# Antibody Fv variants against a Proteus KTSC domain protein

The target is a KTSC domain-containing protein from Proteus, possibly a single domain of it.

Target sequence: MDKIYIASSKIISVAYDYQTKMLEIDCKHGEQYRYKEVPFSIYQGLMASNSKKKFFHAMIEHKYPYN

Starting Fv: VH: QVQLVQSGAEVKKPGSSVKVSCKASGYNFNDYITSWVRQAPGQGLEYLGYIIPLADFTNYNEKFKGRVTITADKSTSTAYMELSSLRSEDTAVYYCARGEKFFKTKDKRYVWGQGTMVTVSS VL: DVVMTQSPLSLPVTLGQPASISCRSSQSVTNRDGIAFLNWFQQRPGQSPRRLIYKGSNRDSGVPDRFSGSGSGTDFTLKISRVEAEDVGVYYCMQYSYLPRTFGQGTKLEIK

The site centers on a helical surface bearing target F40, I42, Q44, F55 and M59, flanked by loop residues Y18, Q19, E37 and Y64. HC and LC mark the binder's heavy and light chains, each numbered sequentially. All structures and outcomes here are computed, not measured.

## 1. HC 55 and HC 57

When you put A to Y at HC position 55 and F to T at HC position 57 into the binder, predicted affinity falls. In CDR-H2, HC A55 rests against target F55 and M59, while HC F57 covers target G45, A48, S49 and F55. The mutant has no reliable pose, so crowding by tyrosine and lost coverage with threonine are only possibilities.

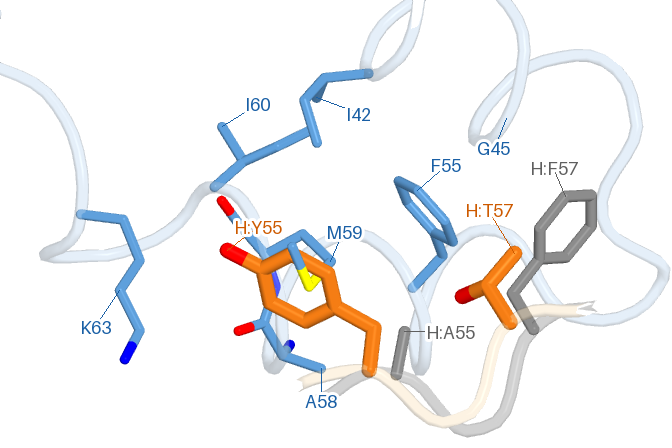
A to Y at HC 55 and F to T at HC 57, overlaid on the earlier pose near target F55 and M59, with old side chains gray, new ones orange and target residues blue. Dashes in these pictures mark polar contacts in a single prediction; the description keeps to bonds found in a majority of the models.

## 2. HC 102 and LC 97

With F to L at HC position 102 and S to F at LC position 97, the modelled interaction gains considerable strength over the starting design. In CDR-H3, HC L102 gives up target M59 but keeps the I42 contact and the backbone hydrogen bond to Y64. In CDR-L3, LC F97 retains the backbone bond to target Q44 and adds packing against Y18 and F40. That aromatic packing plausibly helps, though neither edit is tested alone. Both carry forward.

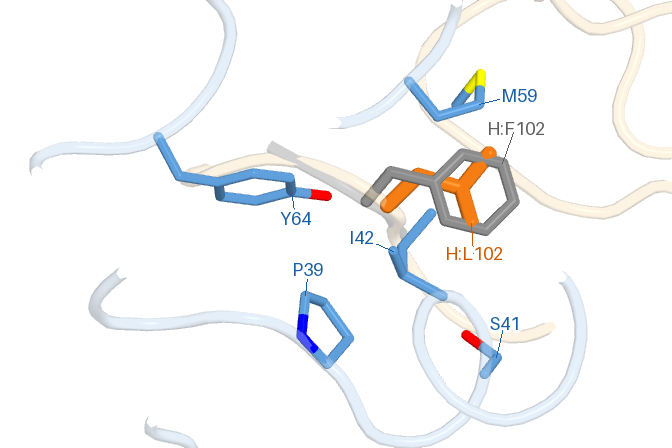
F to L at HC 102, beside target I42, M59 and Y64.

## 3. HC 101 and LC 35

When introduced together, K to V at HC position 101 and I to Q at LC position 35 severely impair predicted binding. HC K101 only grazes target P39 and S41, whereas LC I35, in CDR-L1, lies against target Y18 and Q19. Polar glutamine may serve that contact poorly, but the mutant cannot be placed confidently.

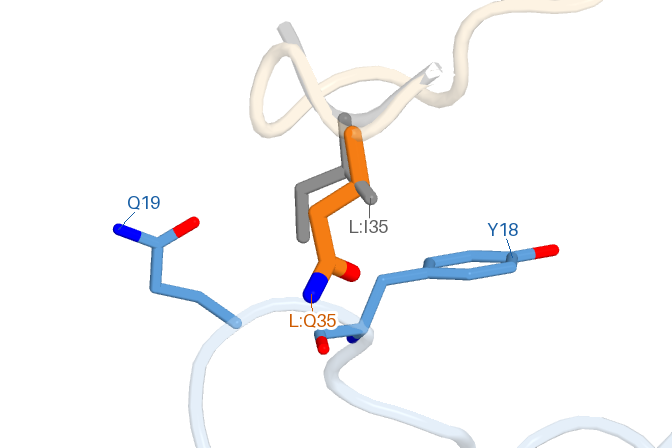
I to Q at LC 35, overlaid on the earlier pose near target Y18 and Q19.

## 4. HC 54 and HC 103

With L to V at HC position 54 and F to Y at HC position 103 installed, the Fv is expected to be a far inferior binder. Both original residues touch target M59, and HC F103 also meets target K63 and Y64. Valine's shorter reach or tyrosine's hydroxyl could disturb this packing, although no dependable pose confirms either.

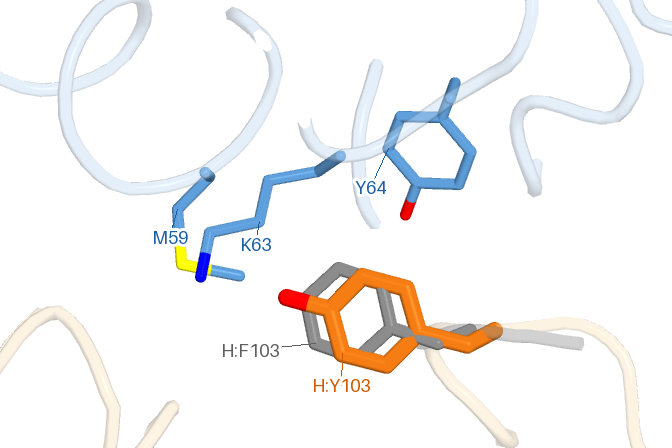
F to Y at HC 103, beside target M59, K63 and Y64.

## 5. LC 33 and LC 35

Built from the best design so far, the mutant with D to N at LC position 33 and I to N at LC position 35 is predicted to be much the weaker binder. LC D33 sits near the like-charged target D17, so neutralizing it looks attractive. Losing LC I35 against target Y18 and Q19 may outweigh any relief, but the new contacts are uncertain.

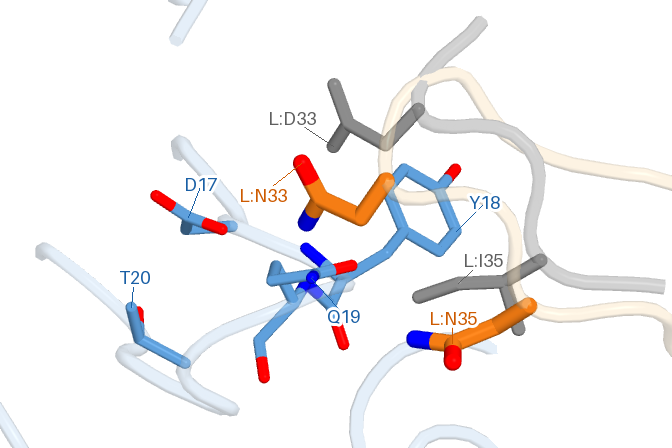
D to N at LC 33 and I to N at LC 35, overlaid on the earlier pose near target D17, Y18 and Q19.

## 6. HC 55 and LC 97

Computed for A to E at HC position 55 and F to L at LC position 97: much weaker binding. Glutamate brings a charge to the nonpolar target F55 and M59, and leucine removes the ring facing target Y18 and F40. Either could hurt, and there is no trustworthy pose to inspect.

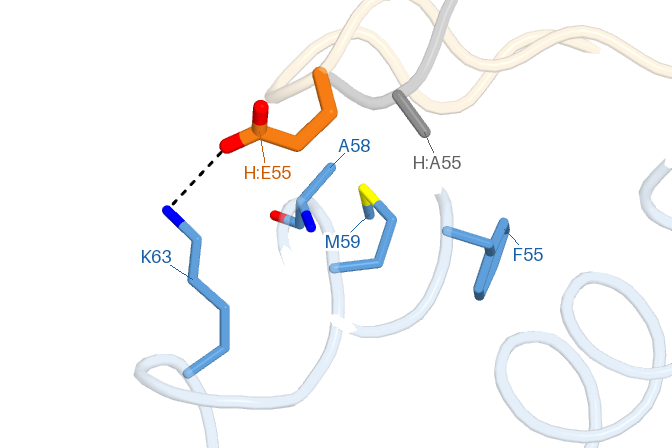
A to E at HC 55, beside target F55 and M59.

## 7. HC 55 and LC 97

When you put A to F at HC position 55 and F to V at LC position 97 into the binder, predicted affinity falls sharply. The pose is again unresolved. Phenylalanine matches the chemistry of target F55 and M59 but may be too large, while valine probably covers less of target Y18 and F40.

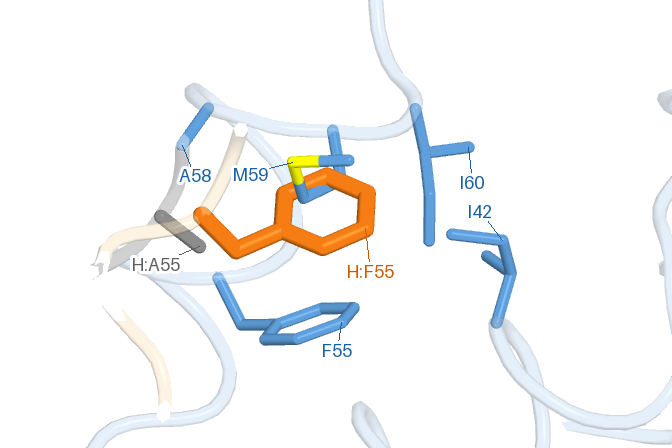
A to F at HC 55, overlaid on the earlier pose near target F55 and M59.

## 8. LC 32 and LC 98

With R to N at LC position 32 and Y to H at LC position 98, the modelled interaction gains strength over the best design so far. The salt bridge from LC R32 to target D2 disappears without a stable replacement, and LC 98 merely brushes target Q44 before and after. These contacts do not explain the gain. Both edits are kept.

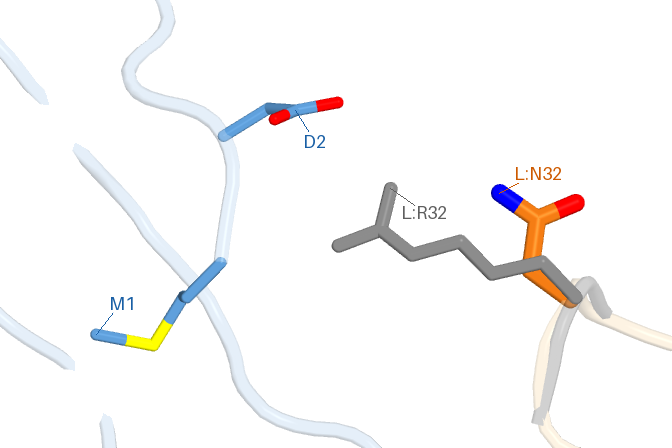
R to N at LC 32, with target M1 and D2.

## 9. LC 33 and LC 35

When introduced into this binder, D to F at LC position 33 and I to D at LC position 35 impair predicted binding. LC F33 removes the like charge near target D17 and still touches Q19, but loses a backbone hydrogen bond to it. LC D35 scarcely reaches target Y18, suggesting that isoleucine's packing is missed.

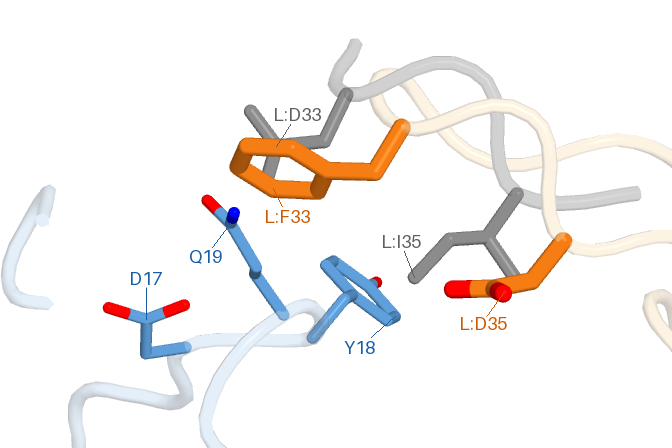
D to F at LC 33 and I to D at LC 35, beside target D17, Y18 and Q19.

## 10. HC 54 and HC 102

With L to I installed at both HC positions 54 and 102, the Fv is expected to be a markedly inferior binder. Both residues keep their partners, yet HC A55 loses target F55 and HC F57 loses target A48. Branching closer to the backbone may shift how CDR-H2 sits.

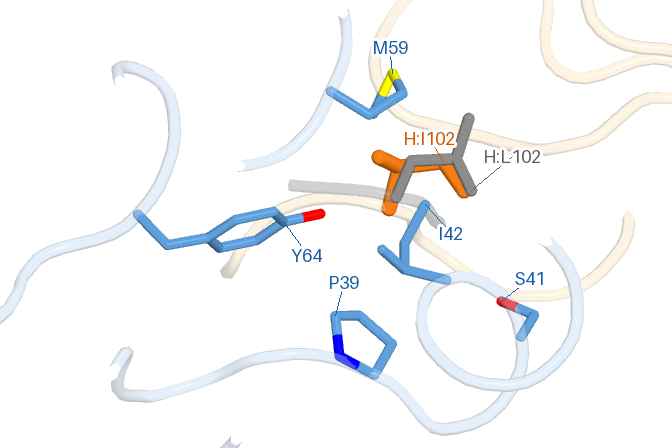
L to I at HC 102, beside target I42 and Y64.

## 11. HC 33 and LC 37

The mutant with I to A at HC position 33 and F to H at LC position 37 is a weaker predicted binder than the best design so far. HC 33, in CDR-H1, makes no lasting target contact either way. LC H37 keeps target F40 but loses Y18, and the backbone bond from LC D33 to target Q19 goes too, suggesting a looser CDR-L1.

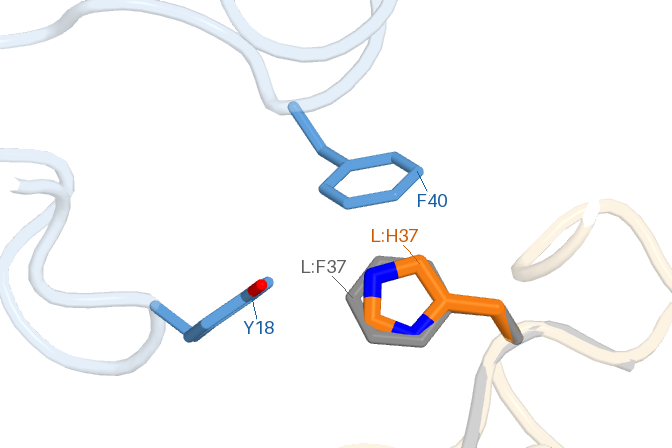
F to H at LC 37, beside target Y18 and F40.

## 12. LC 31 and LC 37

Computed for N to F at LC position 31 and F to P at LC position 37: essentially unaltered binding. LC P37 lets go of target Y18 and F40, while LC F31 reaches both, where asparagine met only Y18. The new ring may compensate, even though LC D33 loses target Q19 and LC F97 loses target Y18. Neither edit is kept.

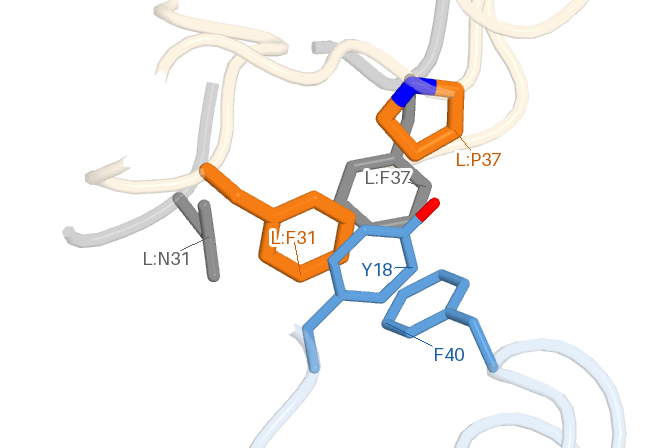
N to F at LC 31 and F to P at LC 37, beside target Y18 and F40.

## 13. HC 33 and HC 55

When you put I to A at HC position 33 and A to R at HC position 55 into the binder, predicted affinity drops steeply. No credible pose emerges. Long, charged arginine probably fits badly against target F55 and M59, though an indirect effect from HC 33 remains possible.

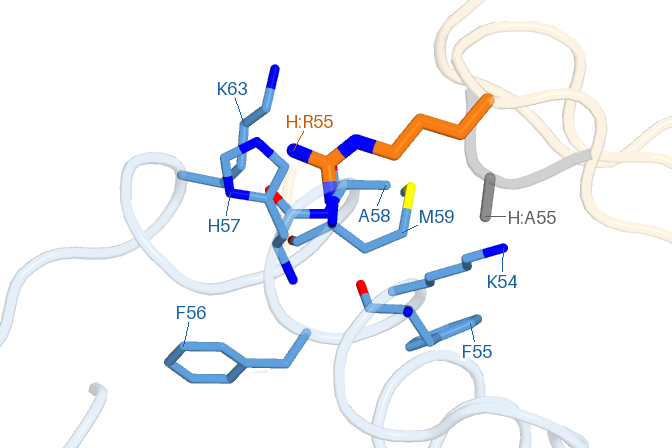
A to R at HC 55, overlaid on the earlier pose near target F55, A58 and M59.

## 14. HC 57 and LC 31

With F to H at HC position 57 and N to T at LC position 31, the modelled interaction gains strength over the best design so far. HC H57 still covers target G45, A48, S49 and F55, and LC T31 still meets target Y18. A more polar ring may suit that patch, but the unchanged contacts leave the cause open. Both edits carry forward.

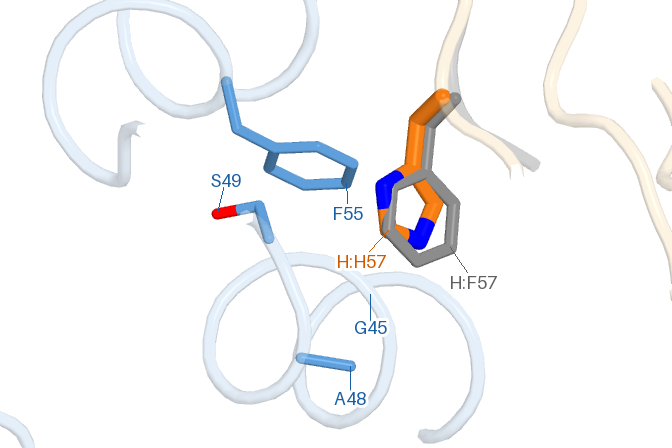
F to H at HC 57, beside target G45, A48, S49 and F55.

## 15. HC 54 and HC 104

When introduced together, L to M at HC position 54 and K to T at HC position 104 impair predicted binding. HC M54 keeps target M59, but HC T104 forfeits the salt bridge to target E37 and only skims P39. New contacts, from HC L102 to target M59 and HC T105 to target K21 and E37, apparently fail to compensate.

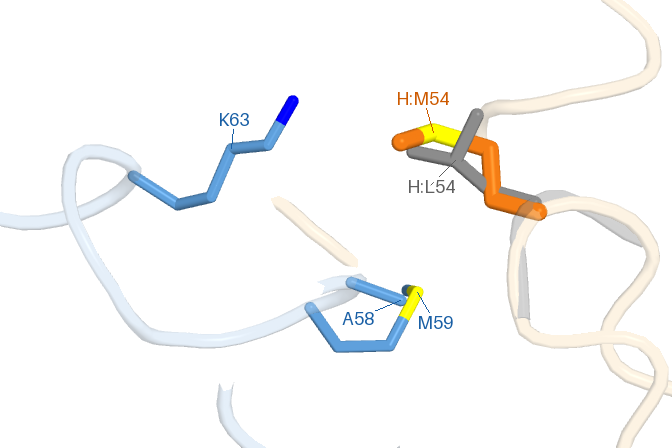
L to M at HC 54, beside target A58, M59 and K63.

## 16. LC 33 and LC 99

With D to G at LC position 33 and L to I at LC position 99 installed, the Fv is expected to be an inferior binder. LC G33 sheds the charge near target D17 and hardly meets Q19, while LC I99 retains target Q44. The contacts offer no clear cause, though glycine may loosen the loop.

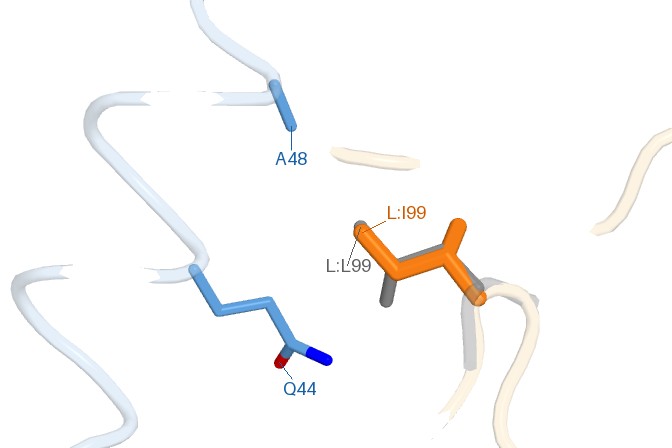
L to I at LC 99, beside target Q44 and A48.

## What the predictions favor

Mutant 14 is the best overall, with far stronger predicted binding than the start. It carries HC H57 and L102, and LC T31, N32, F97 and H98.

Final Fv: VH: QVQLVQSGAEVKKPGSSVKVSCKASGYNFNDYITSWVRQAPGQGLEYLGYIIPLADHTNYNEKFKGRVTITADKSTSTAYMELSSLRSEDTAVYYCARGEKLFKTKDKRYVWGQGTMVTVSS VL: DVVMTQSPLSLPVTLGQPASISCRSSQSVTTNDGIAFLNWFQQRPGQSPRRLIYKGSNRDSGVPDRFSGSGSGTDFTLKISRVEAEDVGVYYCMQYFHLPRTFGQGTKLEIK

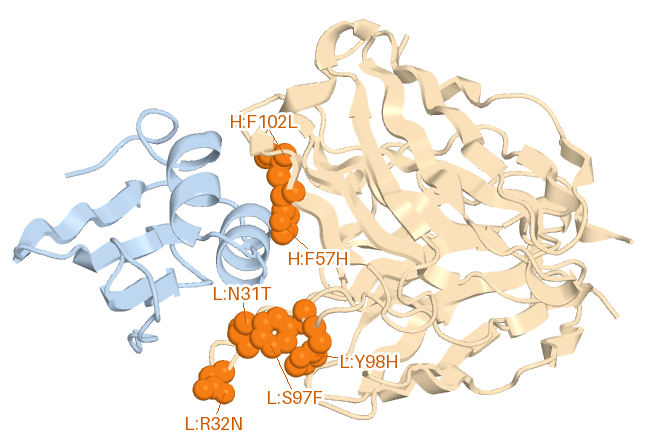
The final complex, with the target pale blue, the binder pale orange and side chains that differ from the start as orange spheres.

Because the edits come in pairs, single-position preferences are inferences. On the light chain, the predictions favor aromatic cover of target Y18 and F40 from LC F37 and F97, with nonpolar LC I35 against target Y18 and Q19. Target Q44 takes backbone hydrogen bonds from LC Y96 and F97, and packing from LC L99.

On the heavy chain, they favor nonpolar HC I52, L54, A55 and F103 around target M59, a ring such as histidine at HC 57, leucine at HC 102 against target I42, and a positive charge at HC 104 facing target E37.

They disfavor bulky or charged residues at HC 55, beta-branching at HC 54 and 102, polar residues at LC 35 and aliphatic replacements at LC 97. Removing the charge of LC D33, despite nearby target D17, brings no predicted gain in any pairing tried.